Side-chain requirements of a minibinder for a family 2 glycosyltransferase

A helical phenylalanine, ringed by hydrophobic binder side chains, marked the centre of the modelled site on the target, a glycosyltransferase family 2 protein from Acidobacteriota. All structures and binding outcomes described here were predicted by computation, and none was measured in an assay.

Target sequence: MEHSQPRVSVVTPTFLRPAETLDLLGNLAKQTLLPFEVILVDGAPPEEISTEHAVRRVSNDFPFLIHYRRKGGGTAIQRNFGIDLASGDFIALIDDDVRLQENFLQTIIDVFRSGIGENVDYRL

Starting binder sequence: MARRRVRFRIGGRLVELELVDPERGIWRVRVYDPELDEWVEVGAIRASPEFVDLLKPFPDFDPL

Predicted complex (target, then binder):
Amino acid sequence: MEHSQPRVSVVTPTFLRPAETLDLLGNLAKQTLLPFEVILVDGAPPEEISTEHAVRRVSNDFPFLIHYRRKGGGTAIQRNFGIDLASGDFIALIDDDVRLQENFLQTIIDVFRSGIGENVDYRL
Amino acid sequence: MARRRVRFRIGGRLVELELVDPERGIWRVRVYDPELDEWVEVGAIRASPEFVDLLKPFPDFDPL
Repeated sequence: MEHSQPRVSVVTPTFLRPAETLDLLGNLAKQTLLPFEVILVDGAPPEEISTEHAVRRVSNDFPFLIHYRRKGGGTAIQRNFGIDLASGDFIALIDDDVRLQENFLQTIIDVFRSGIGENVDYRL
Repeated sequence: MARRRVRFRIGGRLVELELVDPERGIWRVRVYDPELDEWVEVGAIRASPEFVDLLKPFPDFDPL
């Protein structure tokens, strides 16, 4: 898909929430415009291994790249860290407790590319 | 650079993108919750500069 469709990186901060993180990955796998990559930034201390292990067990089952990294210091630091790692044309900052309709990413991208979308209620 | 805000629907849900950092191309994403009668922040989008340029021809009005 090297033409017309931009690549989306999802950046998700998380903290000691393996179940919410895995549920988000499942939710993202249903998008009509799939993320190119999902960057999970875990703020948990290194002795807390449950999220890392849960993600690694399933990371090859998804239709996108999954990057797990640790970075503490709070949500803003985690988000900036993920942004610096992201390589997509768009970076979506999605918290680990957000669940999206299947056409969410595609609709957002369409608004940016066209300026006016059929499903939008706005004026310039 | 002027602030820009776009509201649209995804299904039956109202969604708002607000440009909060024009230099970095960062847009805040909110969804309207009719039960609370509030816009609830759900995330943000950073767009590469070329996609920000695609929005440039539109006047800097508040939508709605």

That phenylalanine, target Phe112, initially touched Leu17, Trp27, Ile45, Ala47 and Leu55 of the 64-residue binder. The binder's first strand lay against the same helix, while its fourth paired with the target strand bearing Ile91 and Leu93. Each design was made from the current lead, beginning with this sequence.

Design 1. Phe8His+Arg9Tyr altered the binder's first strand, where Phe8 rested on target Thr107, Ile108 and Val111 and Arg9 grazed Thr107. Set against the starting sequence, the variant was a weaker predicted binder. It could not be placed reliably, so a poor match between polar histidine and this largely hydrophobic patch remained a conjecture.

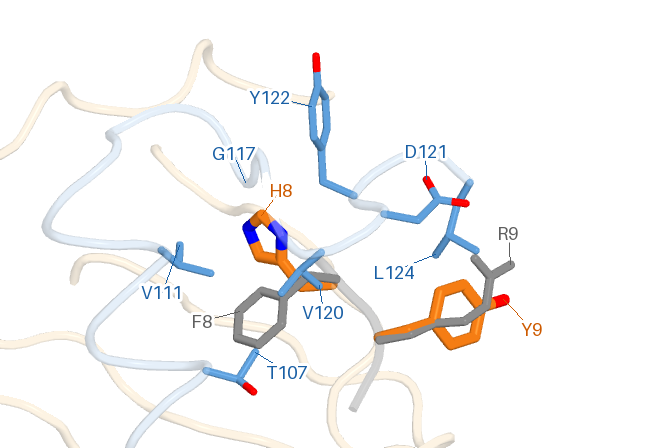
Phe8His+Arg9Tyr, with old side chains in gray, new ones in orange, and target residues including Thr107 and Val111 in blue. These views use one predicted model apiece and draw its polar contacts as dashes; the description keeps to bonds found in a majority of the models.

Design 2. Arg46Asn+Leu55Phe+Phe61Leu replaced a fourth-strand arginine paired with target Ile91, a helical leucine on target Phe112 and a loop residue without a steady partner. Binding was expected to be weaker than the current lead's. No dependable complex emerged to show which edit was responsible.

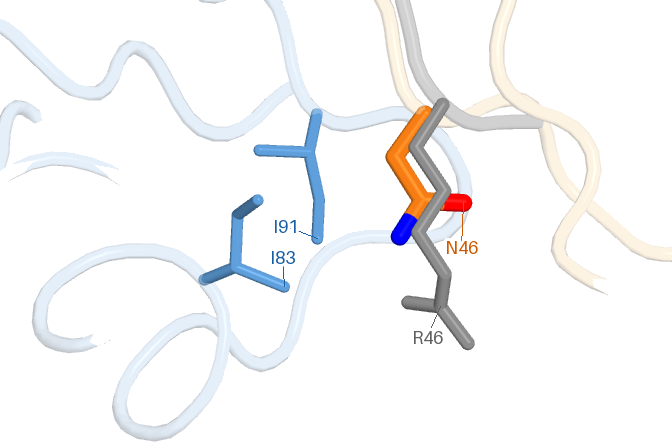
Arg46Asn, laid onto the earlier design's pose, beside target Ile83 and Ile91.

Design 3. Val42Ile+Phe51Tyr changed a fourth-strand valine touching target Val98 and a loop phenylalanine against target Pro6, Phe90 and Arg113. The computed verdict was improved binding, and this became the current lead. Both positions kept their partners, while Ile42 also reached target Phe104 and Tyr51 target Asp89. The added methyl and hydroxyl groups may each have extended an existing fit.

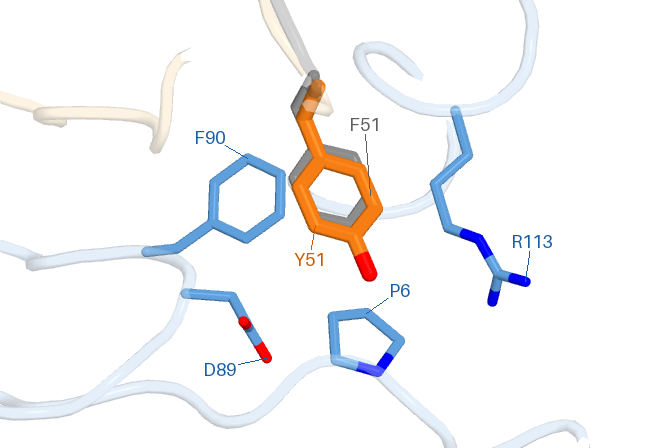
Phe51Tyr among target Pro6, Asp89, Phe90 and Arg113.

Design 4. Ala47Ser+Leu55Ala edited two binder neighbours of target Phe112, with Ala47 also touching target Phe90 and Leu55 target Ile116. The predicted interaction suffered. Ser47 retained its partners, but Ala55 made no steady contact and the binder shifted. A hydroxyl between aromatic rings or the loss of leucine's bulk could have been the cause.

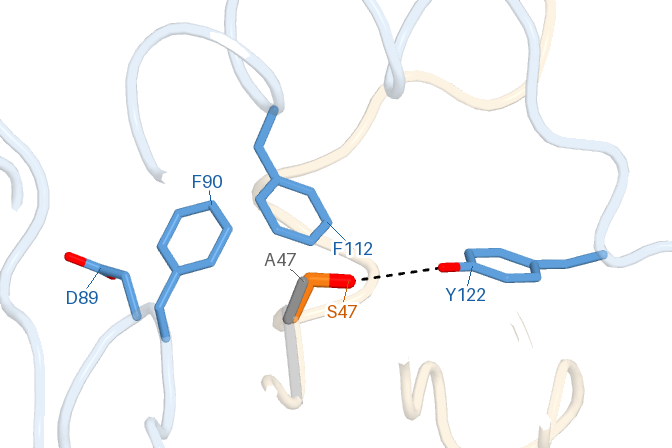
Ala47Ser with target Asp89, Phe90 and Phe112.

Design 5. Ile10Trp enlarged a first-strand residue lying on target Asn103, Phe104, Thr107 and Ile108. The edit was expected to weaken binding. Although tryptophan formed hydrogen bonds to Asn103 and Thr107, binder Phe8 lost Thr107 and Ile108, and binder Leu17 lost Ile108. The large ring apparently cost more in neighbouring packing than its bonds returned.

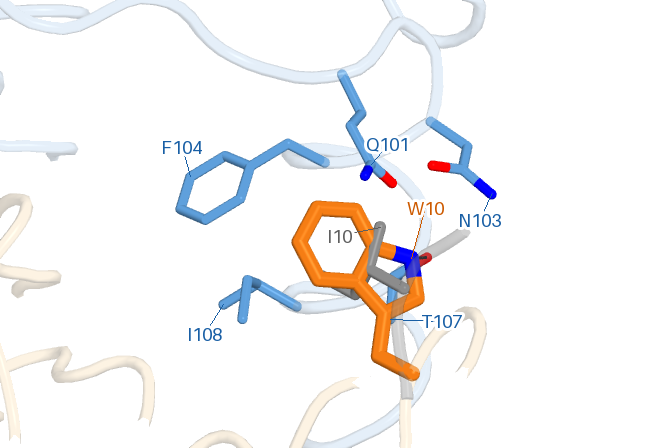
Ile10Trp against target Asn103, Phe104, Thr107 and Ile108.

Design 6. Ala47Met+Leu55Met placed flexible side chains where alanine had met target Phe90 and Phe112, and leucine target Phe112 and Ile116. Relative to the current lead, the variant was modelled as a weaker binder. Its placement was uncertain, although crowding in the space formerly filled by alanine offered a plausible explanation.

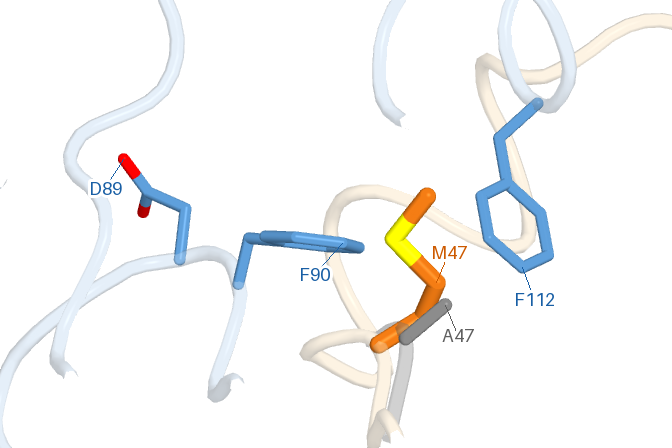
Ala47Met beside target Asp89, Phe90 and Phe112.

Design 7. Leu14Glu+Arg46Lys replaced a second-strand leucine with no steady target contact and the arginine lying over target Ile83 and Ile91. Predicted binding was stronger than the current lead's, and both edits were carried forward. Lys46 preserved the packing and the backbone hydrogen bond to Ile91, Glu14 stayed clear, and binder Leu55 gained target Val111 and Gly115. Contacts at the edited positions did not explain the gain.

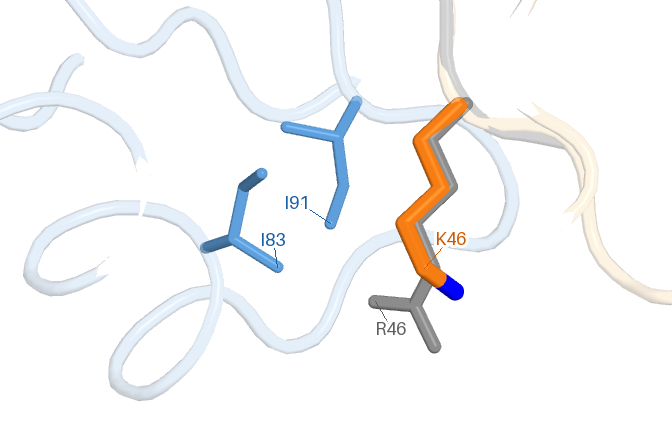
Arg46Lys with target Ile83 and Ile91.

Design 8. Ile45Val+Leu54Phe shortened a fourth-strand residue touching target Ala92, Ile108 and Phe112, and enlarged a helical one touching Phe112. Binding worsened in the prediction. Val45 reached only Phe112, and Phe54 lay on target Ile116 instead. Both edits seemed to thin the hydrophobic cluster at the centre of the site.

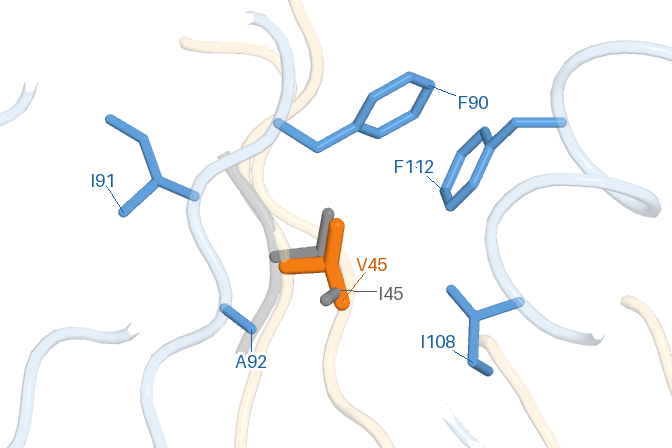
Ile45Val among target Ala92, Ile108 and Phe112.

Design 9. Arg13Glu reversed the charge of a second-strand residue that had no steady target partner. The modelled interaction benefited, making this the current lead. Glu13 formed a hydrogen bond with target Gln101, as did the backbone of binder Ile10. A carboxylate readily accepts such bonds from glutamine's amide, which probably helped secure this edge of the interface.

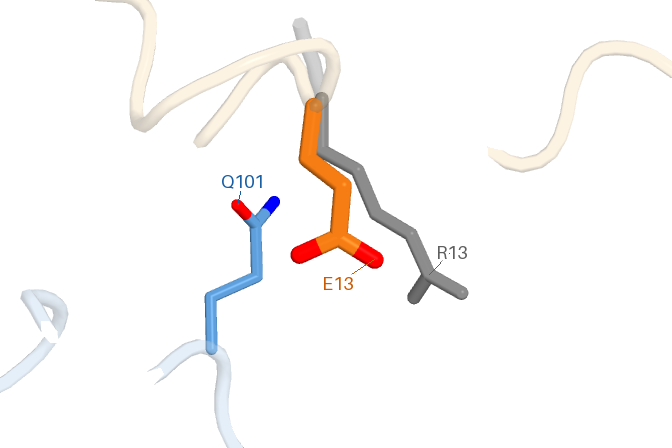
Arg13Glu beside target Gln101.

Design 10. Arg5Lys+Phe8His changed a first-strand arginine that brushed target Val120 and Asp121, together with the ring on target Thr107, Ile108 and Val111. The pair was expected to weaken binding. Lys5 gained a backbone bond to Val120, but His8 exchanged Ile108 for target Ile116 and Gly117, and binder Glu13 lost its hydrogen bond. As in design 1, histidine seemed a poor substitute, although it was never tested alone.

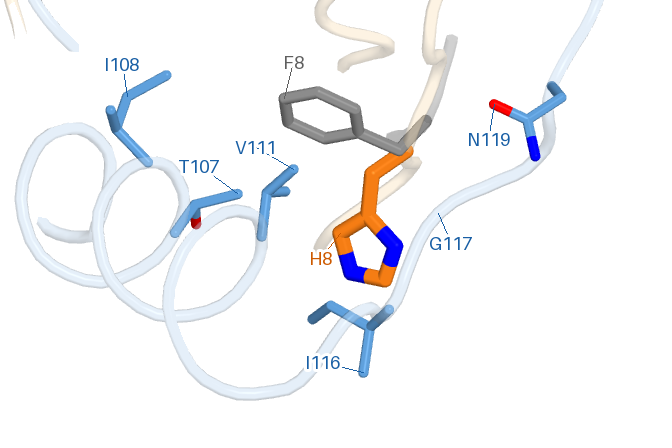
Phe8His with target Thr107, Ile108, Val111 and Ile116.

Design 11. Arg9Glu reversed a first-strand charge that only skimmed target Thr107 and Asn119. The variant was an equivalent predicted binder, and the current lead was retained. Glu9 still grazed Thr107, suggesting that neither side chain contributed much at this stage.

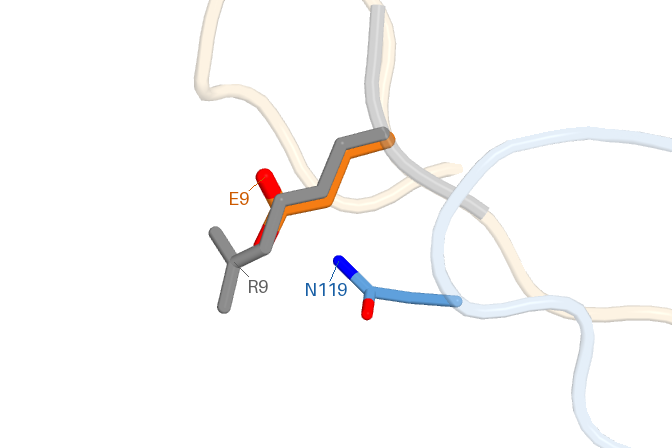
Arg9Glu near target Asn119.

Design 12. Arg5Phe+Phe8Trp replaced the arginine lightly touching target Val120 and Asp121 and the phenylalanine on target Thr107, Ile108 and Val111. Expected binding was far weaker than the current lead's. Phe5 scarcely reached target Arg123, Trp8 kept the old partners, and binder Ile10 lost target Phe104. The larger ring may have displaced the strand, but the contacts did not account for so large a decline.

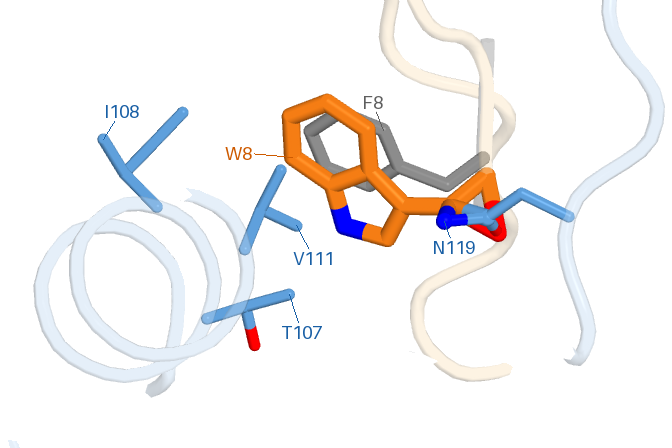
Phe8Trp against target Thr107, Ile108 and Val111.

Design 13. Phe8Tyr+Phe61Leu+Pro63Leu altered the same helix-facing ring and two binder loop residues, Phe61, by then on target Tyr122, and Pro63, which lacked a steady partner. The computed verdict was much worse binding. Tyr8 left the target helix for Val120, and neither leucine made lasting contact. An unwelcome hydroxyl and the lost aromatic pairing may both have contributed.

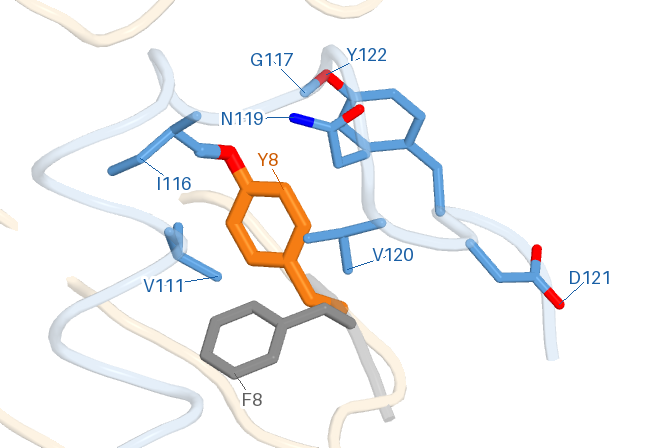
Phe8Tyr with target Val111, Val120 and Tyr122.

Design 14. Ser48Glu replaced a loop serine hydrogen-bonded to the backbone of target Asp89. The predicted interaction was essentially unaffected, and the edit was not kept. Glu48 lost those bonds and only brushed Asp89, implying that they were dispensable here.

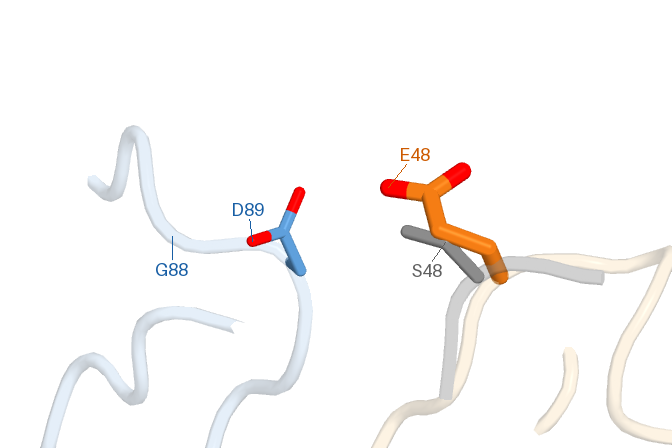
Ser48Glu beside target Gly88 and Asp89.

Design 15. Lys46Asn+Tyr51Phe shortened the lysine over target Ile83 and Ile91 and removed the hydroxyl from the ring against target Pro6, Asp89 and Phe90. The edits were expected to weaken binding greatly, and no reliable arrangement was found. Because Phe51 had served in the starting binder, suspicion fell mainly on Asn46, shared with design 2. Asparagine offers little aliphatic surface and generally suits strands poorly.

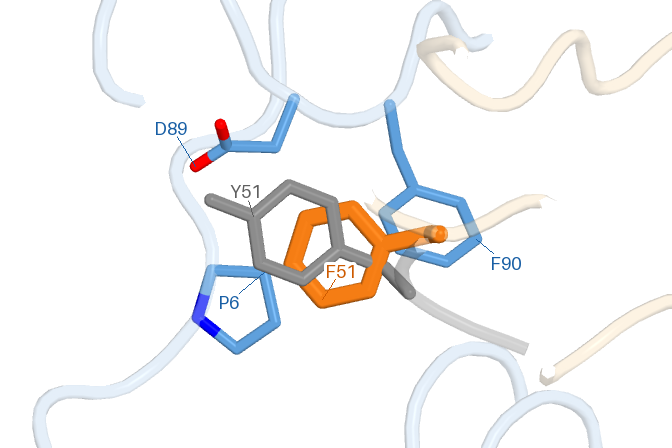
Tyr51Phe among target Pro6, Asp89 and Phe90.

Design 16. Tyr51Ile+Phe61Ile removed two loop aromatics, one on target Pro6, Asp89 and Phe90, the other on target Tyr122. Compared with the current lead, this was a weaker predicted binder. Ile51 lost Pro6, Ile61 had no steady partner, and the binder shifted. Isoleucine probably lacked the reach and flat face of a ring at one or both positions.

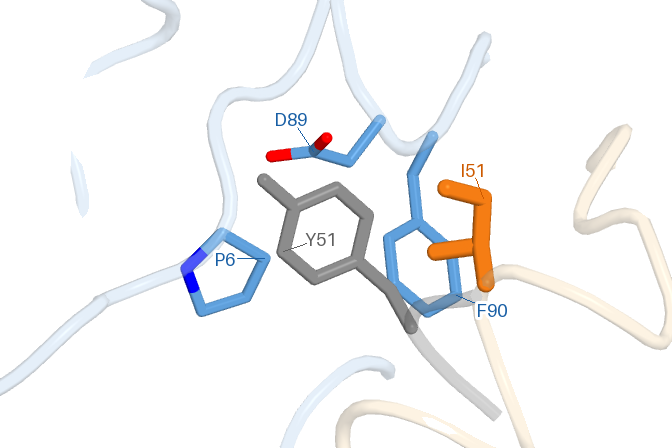
Tyr51Ile with target Pro6, Asp89 and Phe90.

Design 17. Arg4Phe+Ile10Val+Pro57Lys changed a first-strand arginine and a helical proline, both without steady contacts, and the isoleucine engaging target Gln101, Asn103, Phe104 and Thr107. Binding was expected to be stronger, and the variant became the current lead. Phe4 met target Tyr122, Val10 kept those neighbours, and Lys57 touched target Gly115 and hydrogen-bonded to the backbone of Ser114. Binder Asp53 gained a backbone bond to target Phe112, although Glu13 lost its bond to Gln101. New aromatic packing and a helix freed of proline were plausible contributors, but no edit was isolated.

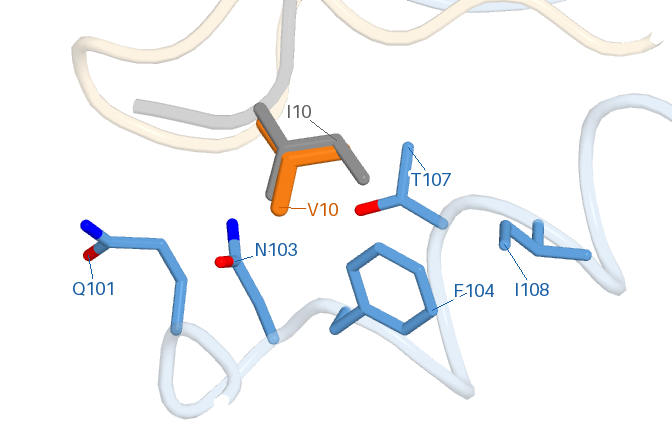
Ile10Val against target Gln101, Asn103, Phe104 and Thr107.

Design 18. Leu54Arg+Phe58Ala replaced a helical leucine that held target Phe112 through packing and a backbone bond, and a loop ring on target Tyr122. Modelled binding worsened. Arg54 bonded instead to the backbone of target Arg113, while Ala58 made no steady contact. The new polar bond apparently did not repay the lost hydrophobic surface.

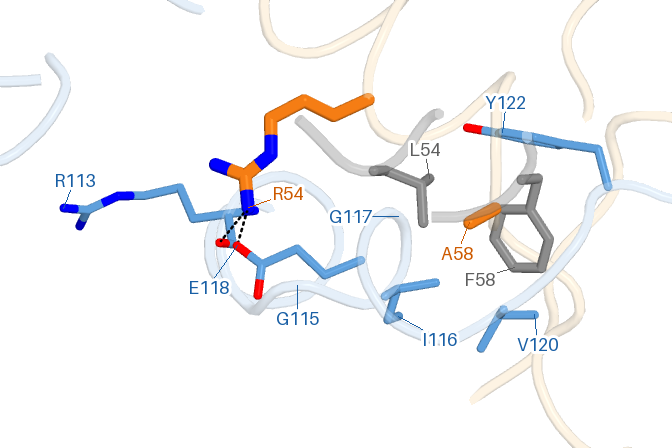
Leu54Arg+Phe58Ala with target Arg113, Ile116 and Tyr122.

Design 17 was the best overall, with a confidently modelled interface and far better predicted binding than the start. It carried Arg4Phe+Ile10Val+Arg13Glu+Leu14Glu+Val42Ile+Arg46Lys+Phe51Tyr+Pro57Lys.

Final binder sequence: MARFRVRFRVGGEEVELELVDPERGIWRVRVYDPELDEWVEIGAIKASPEYVDLLKKFPDFDPL

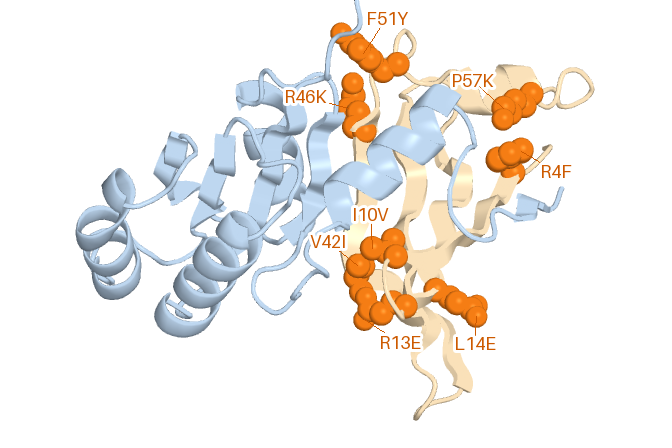
The final complex, with the target in pale blue, the binder in pale orange and side chains differing from the start as orange spheres.

The predictions favored a binder that covered the target helix from Phe104 to Phe112 with hydrophobic side chains and paired backbones with the flanking strands. Binder residues 44 and 46 bonded to target Leu93 and Ile91, and binder residues 5, 7 and 9 to target Arg123, Asp121 and Glu118. Around target Phe112, the preferred binder had isoleucine at 45, a small alanine at 47 and leucine at 54, supported by Leu17 and Trp27. Further along the helix, it offered phenylalanine at 8 and branched aliphatic residues at 10 and 42. At the margins, the models favored aromatic rings at binder positions 4, 51, 58 and 61, long lysine side chains at 46 and 57, and glutamate at 13 facing target Gln101. Positions 9 and 48 tolerated glutamate without benefit.

The predictions argued against tryptophan at binder position 10. Less certainly, because the edits came in combination, they also disfavored histidine, tyrosine or tryptophan at 8, valine at 45, asparagine at 46, larger or polar residues at 47, replacement of the leucines at 54 and 55, and removal of the loop aromatics.